Interviewer: What stands out at this site on the target, an FHA domain-containing protein from Gammaproteobacteria?

Designer: A loop phenylalanine, surrounded by side chains from two helices of our 91-residue minibinder. Every structure here is predicted, and every verdict on binding is computed from those structures rather than measured.

Interviewer: The target sequence is: MPAVLAQLVDGVIVHRFELNLGFTTIGRKPDNDIVIQDPAVSGAHAHIIAEQNKDFVDYIDVFVEDFGSTNGTFVNDLPAEKKHKLVHNDVVRIGFNDFKFLDDENADMTRTIHMASTDDI

The starting binder is: SRFSRFFLVSMLARLKEVRRTLENGGKLSESQRSQFSAAKDHVDELGFEDDPEVEENFRKVFEELAKGGESLSLETLDEVIRDLEEALAAQ

Folding the sequences together gives this model.
Amino acid sequence: MPAVLAQLVDGVIVHRFELNLGFTTIGRKPDNDIVIQDPAVSGAHAHIIAEQNKDFVDYIDVFVEDFGSTNGTFVNDLPAEKKHKLVHNDVVRIGFNDFKFLDDENADMTRTIHMASTDDI
Amino acid sequence: SRFSRFFLVSMLARLKEVRRTLENGGKLSESQRSQFSAAKDHVDELGFEDDPEVEENFRKVFEELAKGGESLSLETLDEVIRDLEEALAAQ
Repeated sequence: MPAVLAQLVDGVIVHRFELNLGFTTIGRKPDNDIVIQDPAVSGAHAHIIAEQNKDFVDYIDVFVEDFGSTNGTFVNDLPAEKKHKLVHNDVVRIGFNDFKFLDDENADMTRTIHMASTDDI
Repeated sequence: SRFSRFFLVSMLARLKEVRRTLENGGKLSESQRSQFSAAKDHVDELGFEDDPEVEENFRKVFEELAKGGESLSLETLDEVIRDLEEALAAQ
């Protein structure tokens, strides 16, 4: 299953946006890939960057990056770093909109971390 | 123009979220304050233009939430929550 950005309203998923490799733009203007009709959202607010992991070819690294928006981009209630890596179940807040990042494929690929478990023993 | 129903439901959820935080004596996060700092400039789009008292009450609440809500009574916050709930129910 591809990674998705799931739009939440009052904790309920109301829309799913599949994330393709490369850039997915988010903003109020209609030329964005994800268009948010929220006046607290900048015309070109942020983008999602999906990159194939160089060490694990079936793993996709996903990041969010704010474009200097007026009101900022937040991950789990904290301001996003410039290129903020997303992990499964992170909540990205843009304006009044919450988006949950869902990435079951990467969770399946990395469900056993052999290196860390071996070191602990 | 007016905010969509979808946006108004999202705003209502955020107002209830800050209501719970303030009720428990908590502080509003930067994300929460930023939301209402933005919202205070768009009160005229809530659809209450025919009721200036309600519109001004929303503006006052949003301004106080943008500052962290420390001077905002829960009663005043509950008034705007009810007004928004009633507006959504009438759609």

How do they meet?

Designer: That phenylalanine is the target's F96. The binder's first helix also lies against the target's V9 and V14 and forms salt bridges with R93 and D98, while its second helix reaches the target's F74 and N71. Each variant is compared with the parent sequence, meaning the best design so far.

Interviewer: Does S10N, in the first helix, make this a weaker binder?

Designer: No, predicted binding is about unchanged. Serine only grazes the target's V9 and F96. Asparagine packs against F96 and hydrogen bonds to its backbone and to N97, but those bonds may only repay the cost of taking an amide out of water. We keep serine.

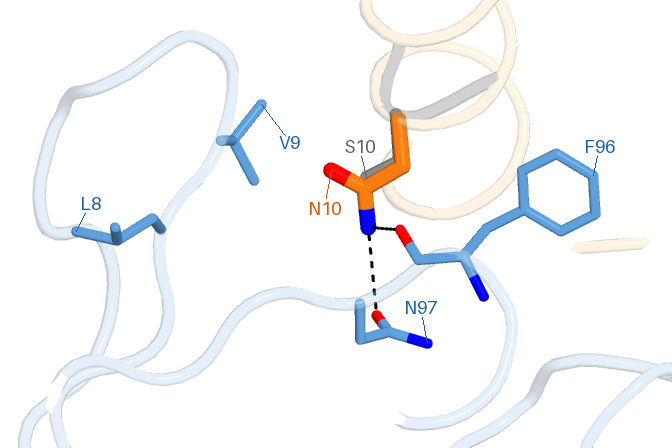
S10N near the target's V9, F96 and N97, with the old side chain gray, the new one orange and target residues blue. The close-ups each come from a single predicted structure, whose polar contacts are dashed; the text follows the consensus of the predictions, so the two can differ.

Interviewer: Does the F3Y variant bind less well than the parent sequence?

Designer: Yes, less well in the model. This binder loop residue rests on the target's P39. Tyrosine keeps that contact and adds Q37, so the contacts don't explain the drop.

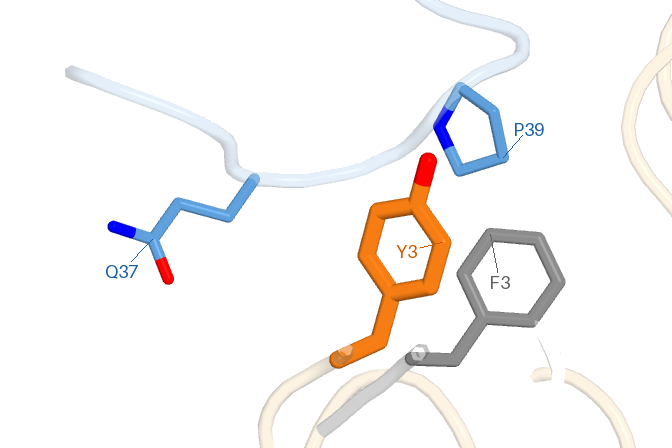
F3Y beside the target's Q37 and P39.

Interviewer: What would you expect from S10T together with A13R?

Designer: Expect much weaker binding, likely. The binder's A13 sits against the target's D10, which might seem to invite arginine, but the model finds no reliable placement for this variant. Either mutation could be responsible.

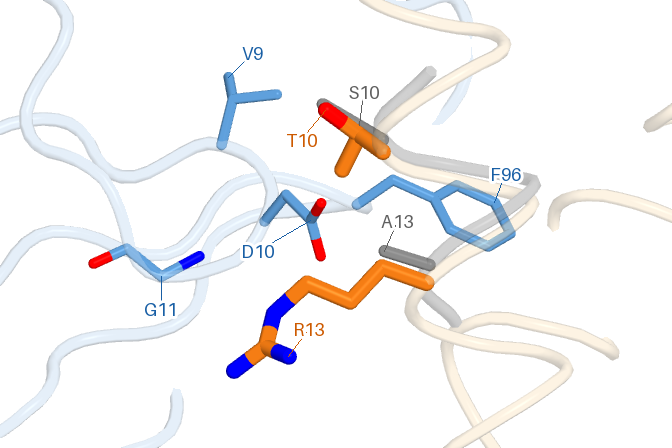
S10T and A13R with the target's V9, D10 and F96.

Interviewer: Does S34K, in the second helix, raise, lower or preserve binding?

Designer: It raises predicted binding, and joins the parent sequence. Serine hydrogen bonds to the backbone of the target's N71 and leans on F74, whereas lysine only brushes both. The contacts don't account for the gain; lysine's greater helix propensity or the target's overall negative charge might.

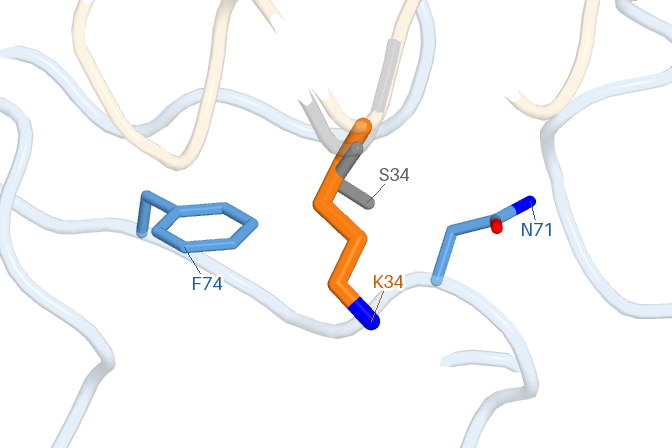
S34K near the target's N71 and F74.

Interviewer: Which direction does binding move with R14L?

Designer: Sharply downward, in the prediction. The binder's arginine packs against the target's F96 and forms a salt bridge with D98, despite the like charge of R93 nearby. Leucine keeps only the packing, and the bridge from the binder's E17 to R93 also disappears. Arginine seems to anchor a network of charges.

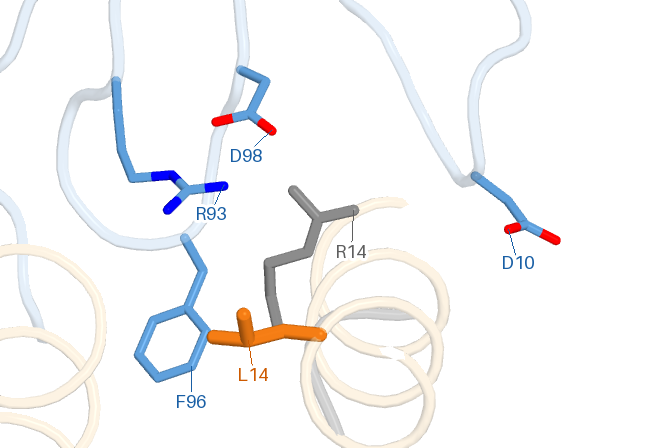
R14L among the target's R93, F96 and D98.

Interviewer: Does the Q35A variant enhance binding?

Designer: Yes, predicted binding improves greatly, and the mutation is carried forward. Glutamine, in the second helix, touches the target's F96 and hydrogen bonds to the G95 backbone. Alanine retains the F96 contact, while the binder's R14 now bonds to G95 and packs against the target's R93. A smaller side chain probably lets the helices settle around this loop.

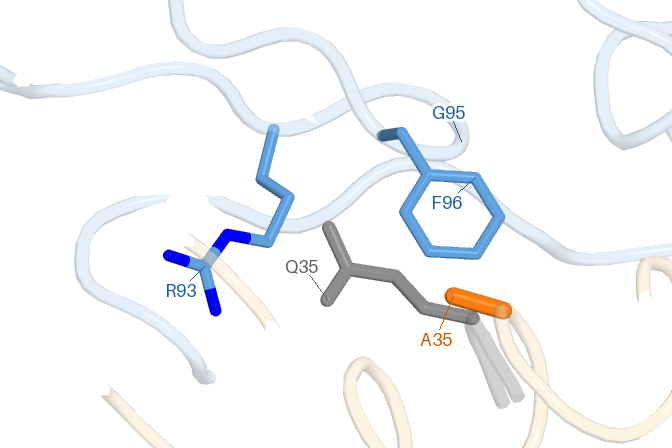
Q35A beside the target's R93, G95 and F96.

Interviewer: Does R14L combined with E30S weaken this new parent sequence?

Designer: Yes, it is predicted to be much weaker. Leucine again gives up the salt bridge to the target's D98, along with backbone bonds to G95 and F96. Serine hardly reaches the target's F74, where glutamate packed. R14L was already costly alone, so this says little about E30S.

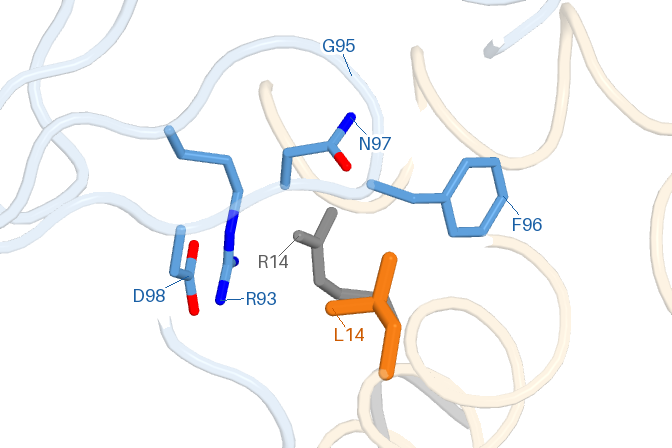
R14L with the target's R93, G95, F96 and D98.

Interviewer: Does the variant with F3N and V9I bind less well?

Designer: Yes, far less well by prediction. Asparagine scarcely touches the target's P39, where phenylalanine packed, while the binder's new I9 keeps valine's contact with the target's V9. Losing the ring against proline is a plausible cause, though the mutations aren't separated.

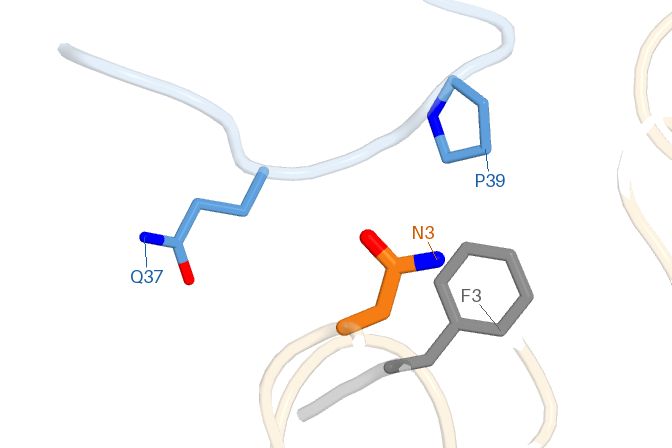
F3N near the target's Q37 and P39.

Interviewer: What would you expect from A39Y?

Designer: Probably much weaker binding. This second-helix alanine sits against the target's F96. Tyrosine adds packing on D38, A40 and G95 and hydrogen bonds to D38 and the F96 backbone. But the binder's R14 loses its bond to G95, and its S31 stops packing against R93, suggesting that the ring displaces its neighbours.

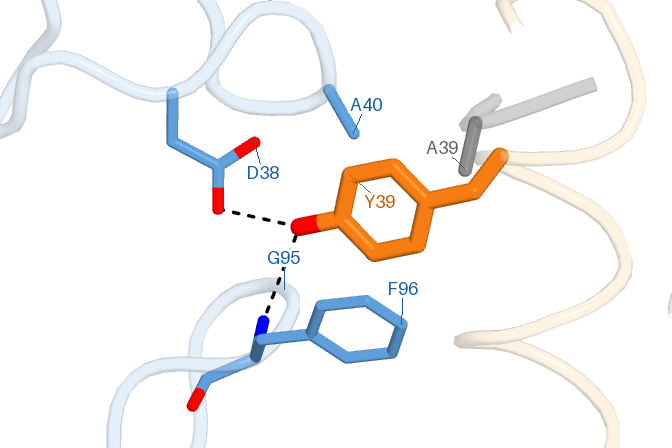
A39Y among the target's D38, A40, G95 and F96.

Interviewer: Does E30R raise, lower or preserve binding?

Designer: It lowers predicted binding greatly. Both side chains lie against the target's F74, but with arginine the binder's S29 and S31 lose hydrogen bonds to the target's D77, and S31 loses its bond to R93. Glutamate may help position the start of the second helix, where negative charge is generally stabilizing.

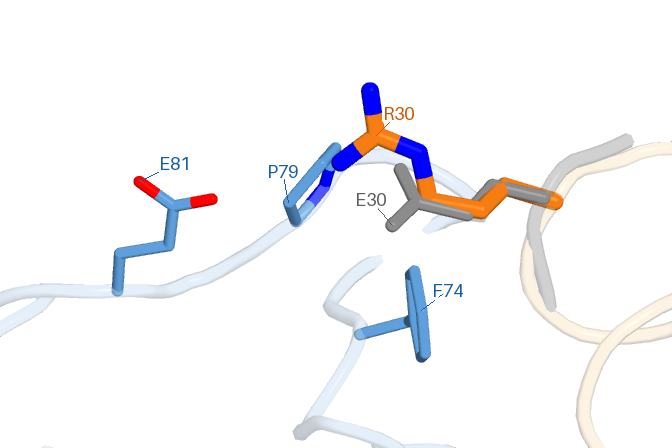
E30R near the target's F74 and P79.

Interviewer: Which way does binding move with A39W?

Designer: Steeply downward in the model. Tryptophan keeps alanine's contact with the target's F96, reaches P39 and hydrogen bonds to D38, yet the binder's F7 comes away from P39 and its S31 loses the bond to R93. As with tyrosine, there seems to be too little room for a ring.

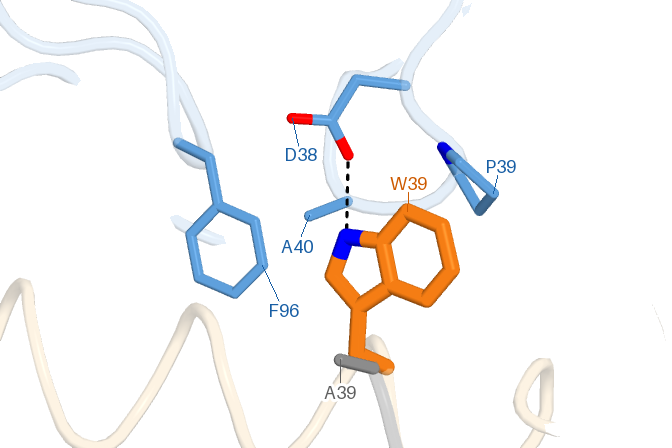
A39W beside the target's D38, P39 and F96.

Interviewer: Does the K34Y variant enhance binding?

Designer: No, it greatly reduces predicted binding. In the current parent sequence, lysine rests on the target's N71. Tyrosine touches both N71 and F74, while the binder's S31 slips off R93. The extra aromatic contact apparently cannot replace what a flexible, positive side chain offers.

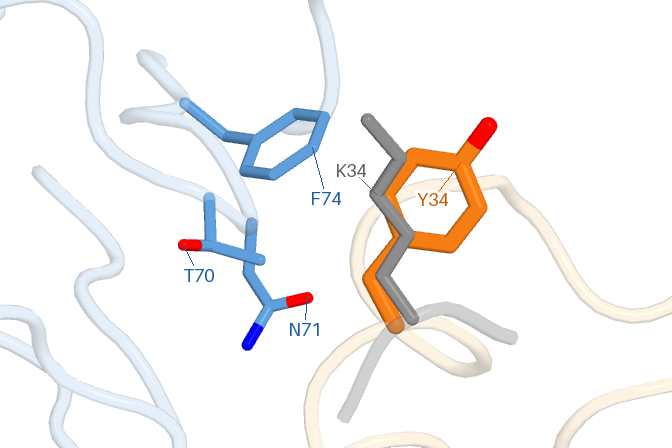
K34Y near the target's N71 and F74.

Interviewer: Do S31L and A35W together make a weaker binder?

Designer: Yes, far weaker by prediction, with no dependable docked structure. Leucine cannot make serine's hydrogen bonds to the target's D77 and R93, and tryptophan puts bulk beside F96 where trimming helped. Either could be enough.

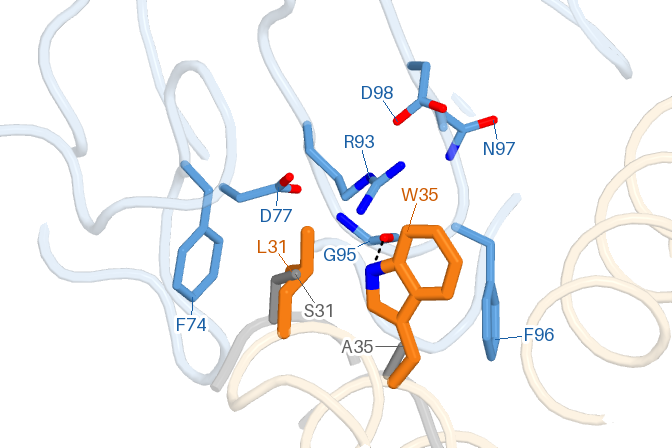
S31L and A35W with the target's F74, D77, R93 and F96.

Interviewer: Does the variant with R14K and E17G bind less well?

Designer: Yes, far less well in the prediction, which again settles on no trustworthy arrangement. Lysine keeps the charge facing the target's D98 but lacks arginine's broad hydrogen-bonding group. Glycine removes the salt bridge to R93 and tends to loosen a helix. The blame can't be divided.

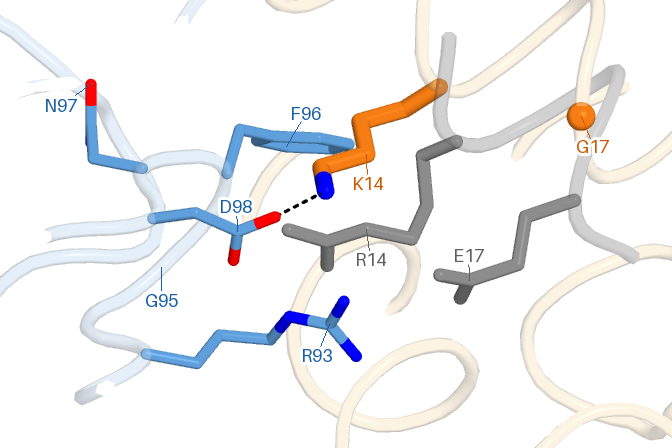
R14K and E17G with the target's R93, F96 and D98.

Interviewer: What would you expect from E30Y?

Designer: Expect much weaker binding, likely. Tyrosine lies on the target's F74 as glutamate does, but the binder's S29 loses its bond to D77 and its S31 no longer packs against R93. As with arginine, touching F74 seems insufficient to stand in for glutamate.

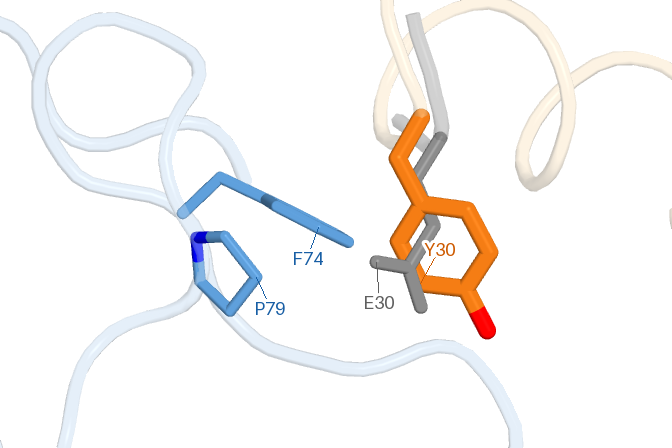
E30Y beside the target's F74 and P79.

Interviewer: Does F7Y with E30N raise, lower or preserve binding?

Designer: It lowers predicted binding substantially. In the first helix, tyrosine keeps phenylalanine's contacts with the target's D38, P39 and F96, while asparagine at binder position 30 only skims F74. Other replacements of that glutamate are costly alone, so the new hydroxyl need not be the cause.

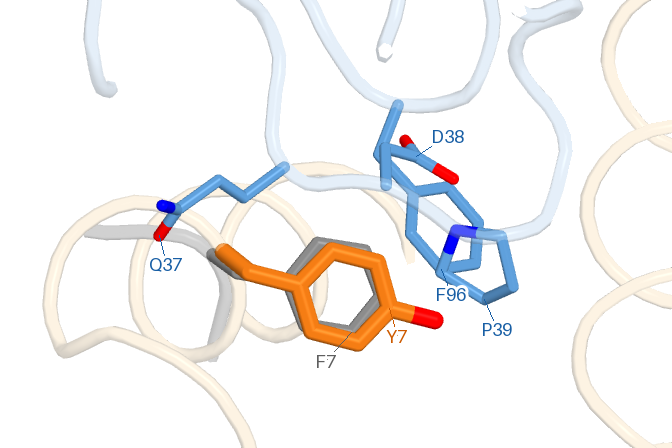
F7Y among the target's D38, P39 and F96.

Interviewer: Which direction does binding move with S10V and Q32I?

Designer: Upward in the prediction, and both enter the parent sequence. Valine packs against the target's F96, which serine only grazed; isoleucine, like glutamine, hardly touches R93. Nonpolar cover for F96 is an appealing explanation, but neither mutation is tried alone. The binder also loses its R14 bond to the target's G95 and its S29 bond to D77, so those losses alone are unlikely to explain the earlier drops.

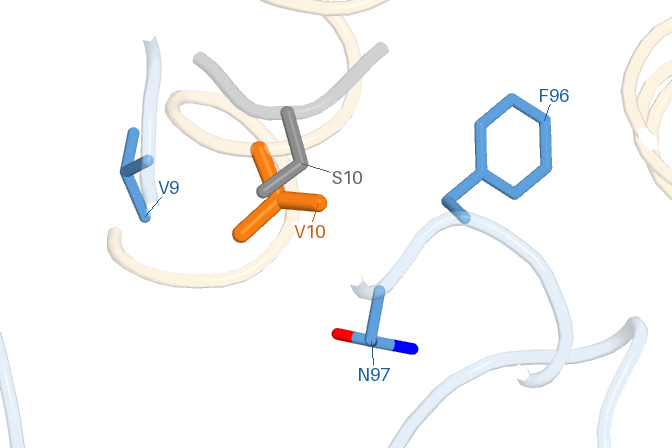
S10V near the target's V9, F96 and N97.

Interviewer: Does the variant with I32L and K34E enhance binding?

Designer: No, it reduces predicted binding. Leucine stays at the fringe of the target's R93, and glutamate rests on N71 as lysine does. With contacts so similar, reversing the charge against an acidic target is a possible cause, though I32L may contribute.

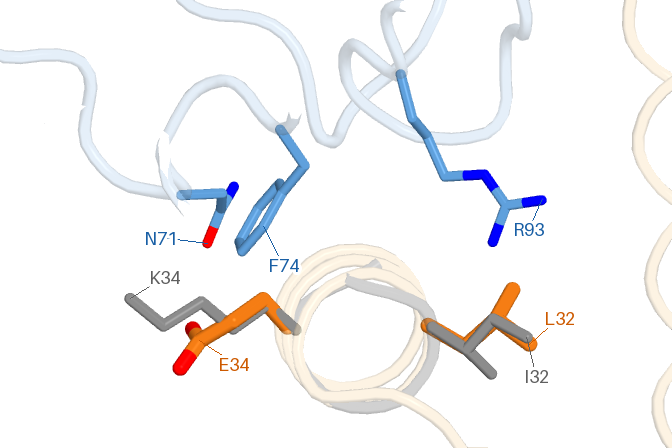
I32L and K34E with the target's N71, F74 and R93.

Interviewer: Does F3K make this a weaker binder?

Designer: Yes, weaker in the model. Phenylalanine covers the target's P39, whereas lysine finds no stable contact. The binder's S4 gains a hydrogen bond to the target's Q37, but its E17 loses the salt bridge to R93. Phenylalanine appears to suit this spot better than the more polar alternatives.

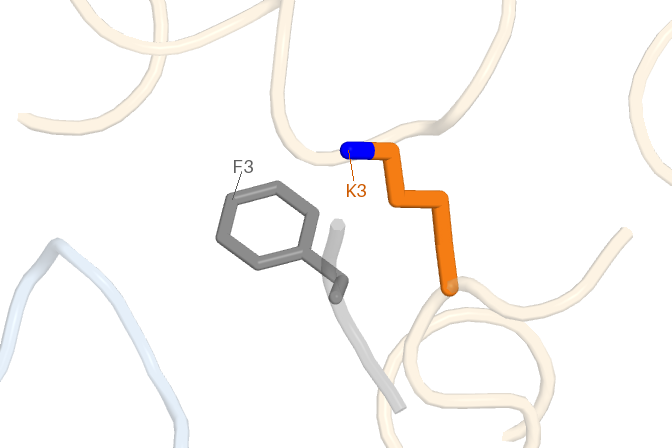
F3K, with the old binder laid onto the new pose and no target residue close enough to draw.

Interviewer: Which design comes out best overall?

Designer: The one carrying S10V, Q32I, S34K and Q35A. It is predicted to bind far better than the start, with a confidently modelled interface.

Its sequence is: SRFSRFFLVVMLARLKEVRRTLENGGKLSESIRKAFSAAKDHVDELGFEDDPEVEENFRKVFEELAKGGESLSLETLDEVIRDLEEALAAQ

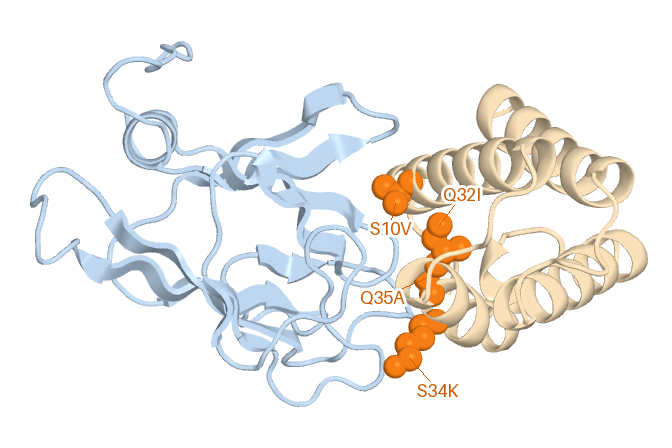
The final complex, with the target pale blue, the binder pale orange and side chains that differ from the start as orange spheres.

Interviewer: So what does this target want from a binder?

Designer: The predictions favor a nonpolar collar around the target's F96, built from the binder's F7, V10, M11, A35, F36 and A39, with alanine keeping positions 35 and 39 small. They favor phenylalanine at binder position 3 against the target's P39, and the best design retains F6 against the strands carrying the target's V9 and V14.

Alongside that packing, they favor the binder's R14 paired with the target's D98, with E17 and S31 meeting the target's R93. Glutamate is preferred at binder position 30, by the target's F74, and lysine at 34, by N71.

They disfavor large rings at binder positions 30, 34 and 39, a purely nonpolar replacement for R14, and more polar residues at position 3. Extra contacts alone don't raise predicted binding here, and the largest gain comes from making a side chain smaller.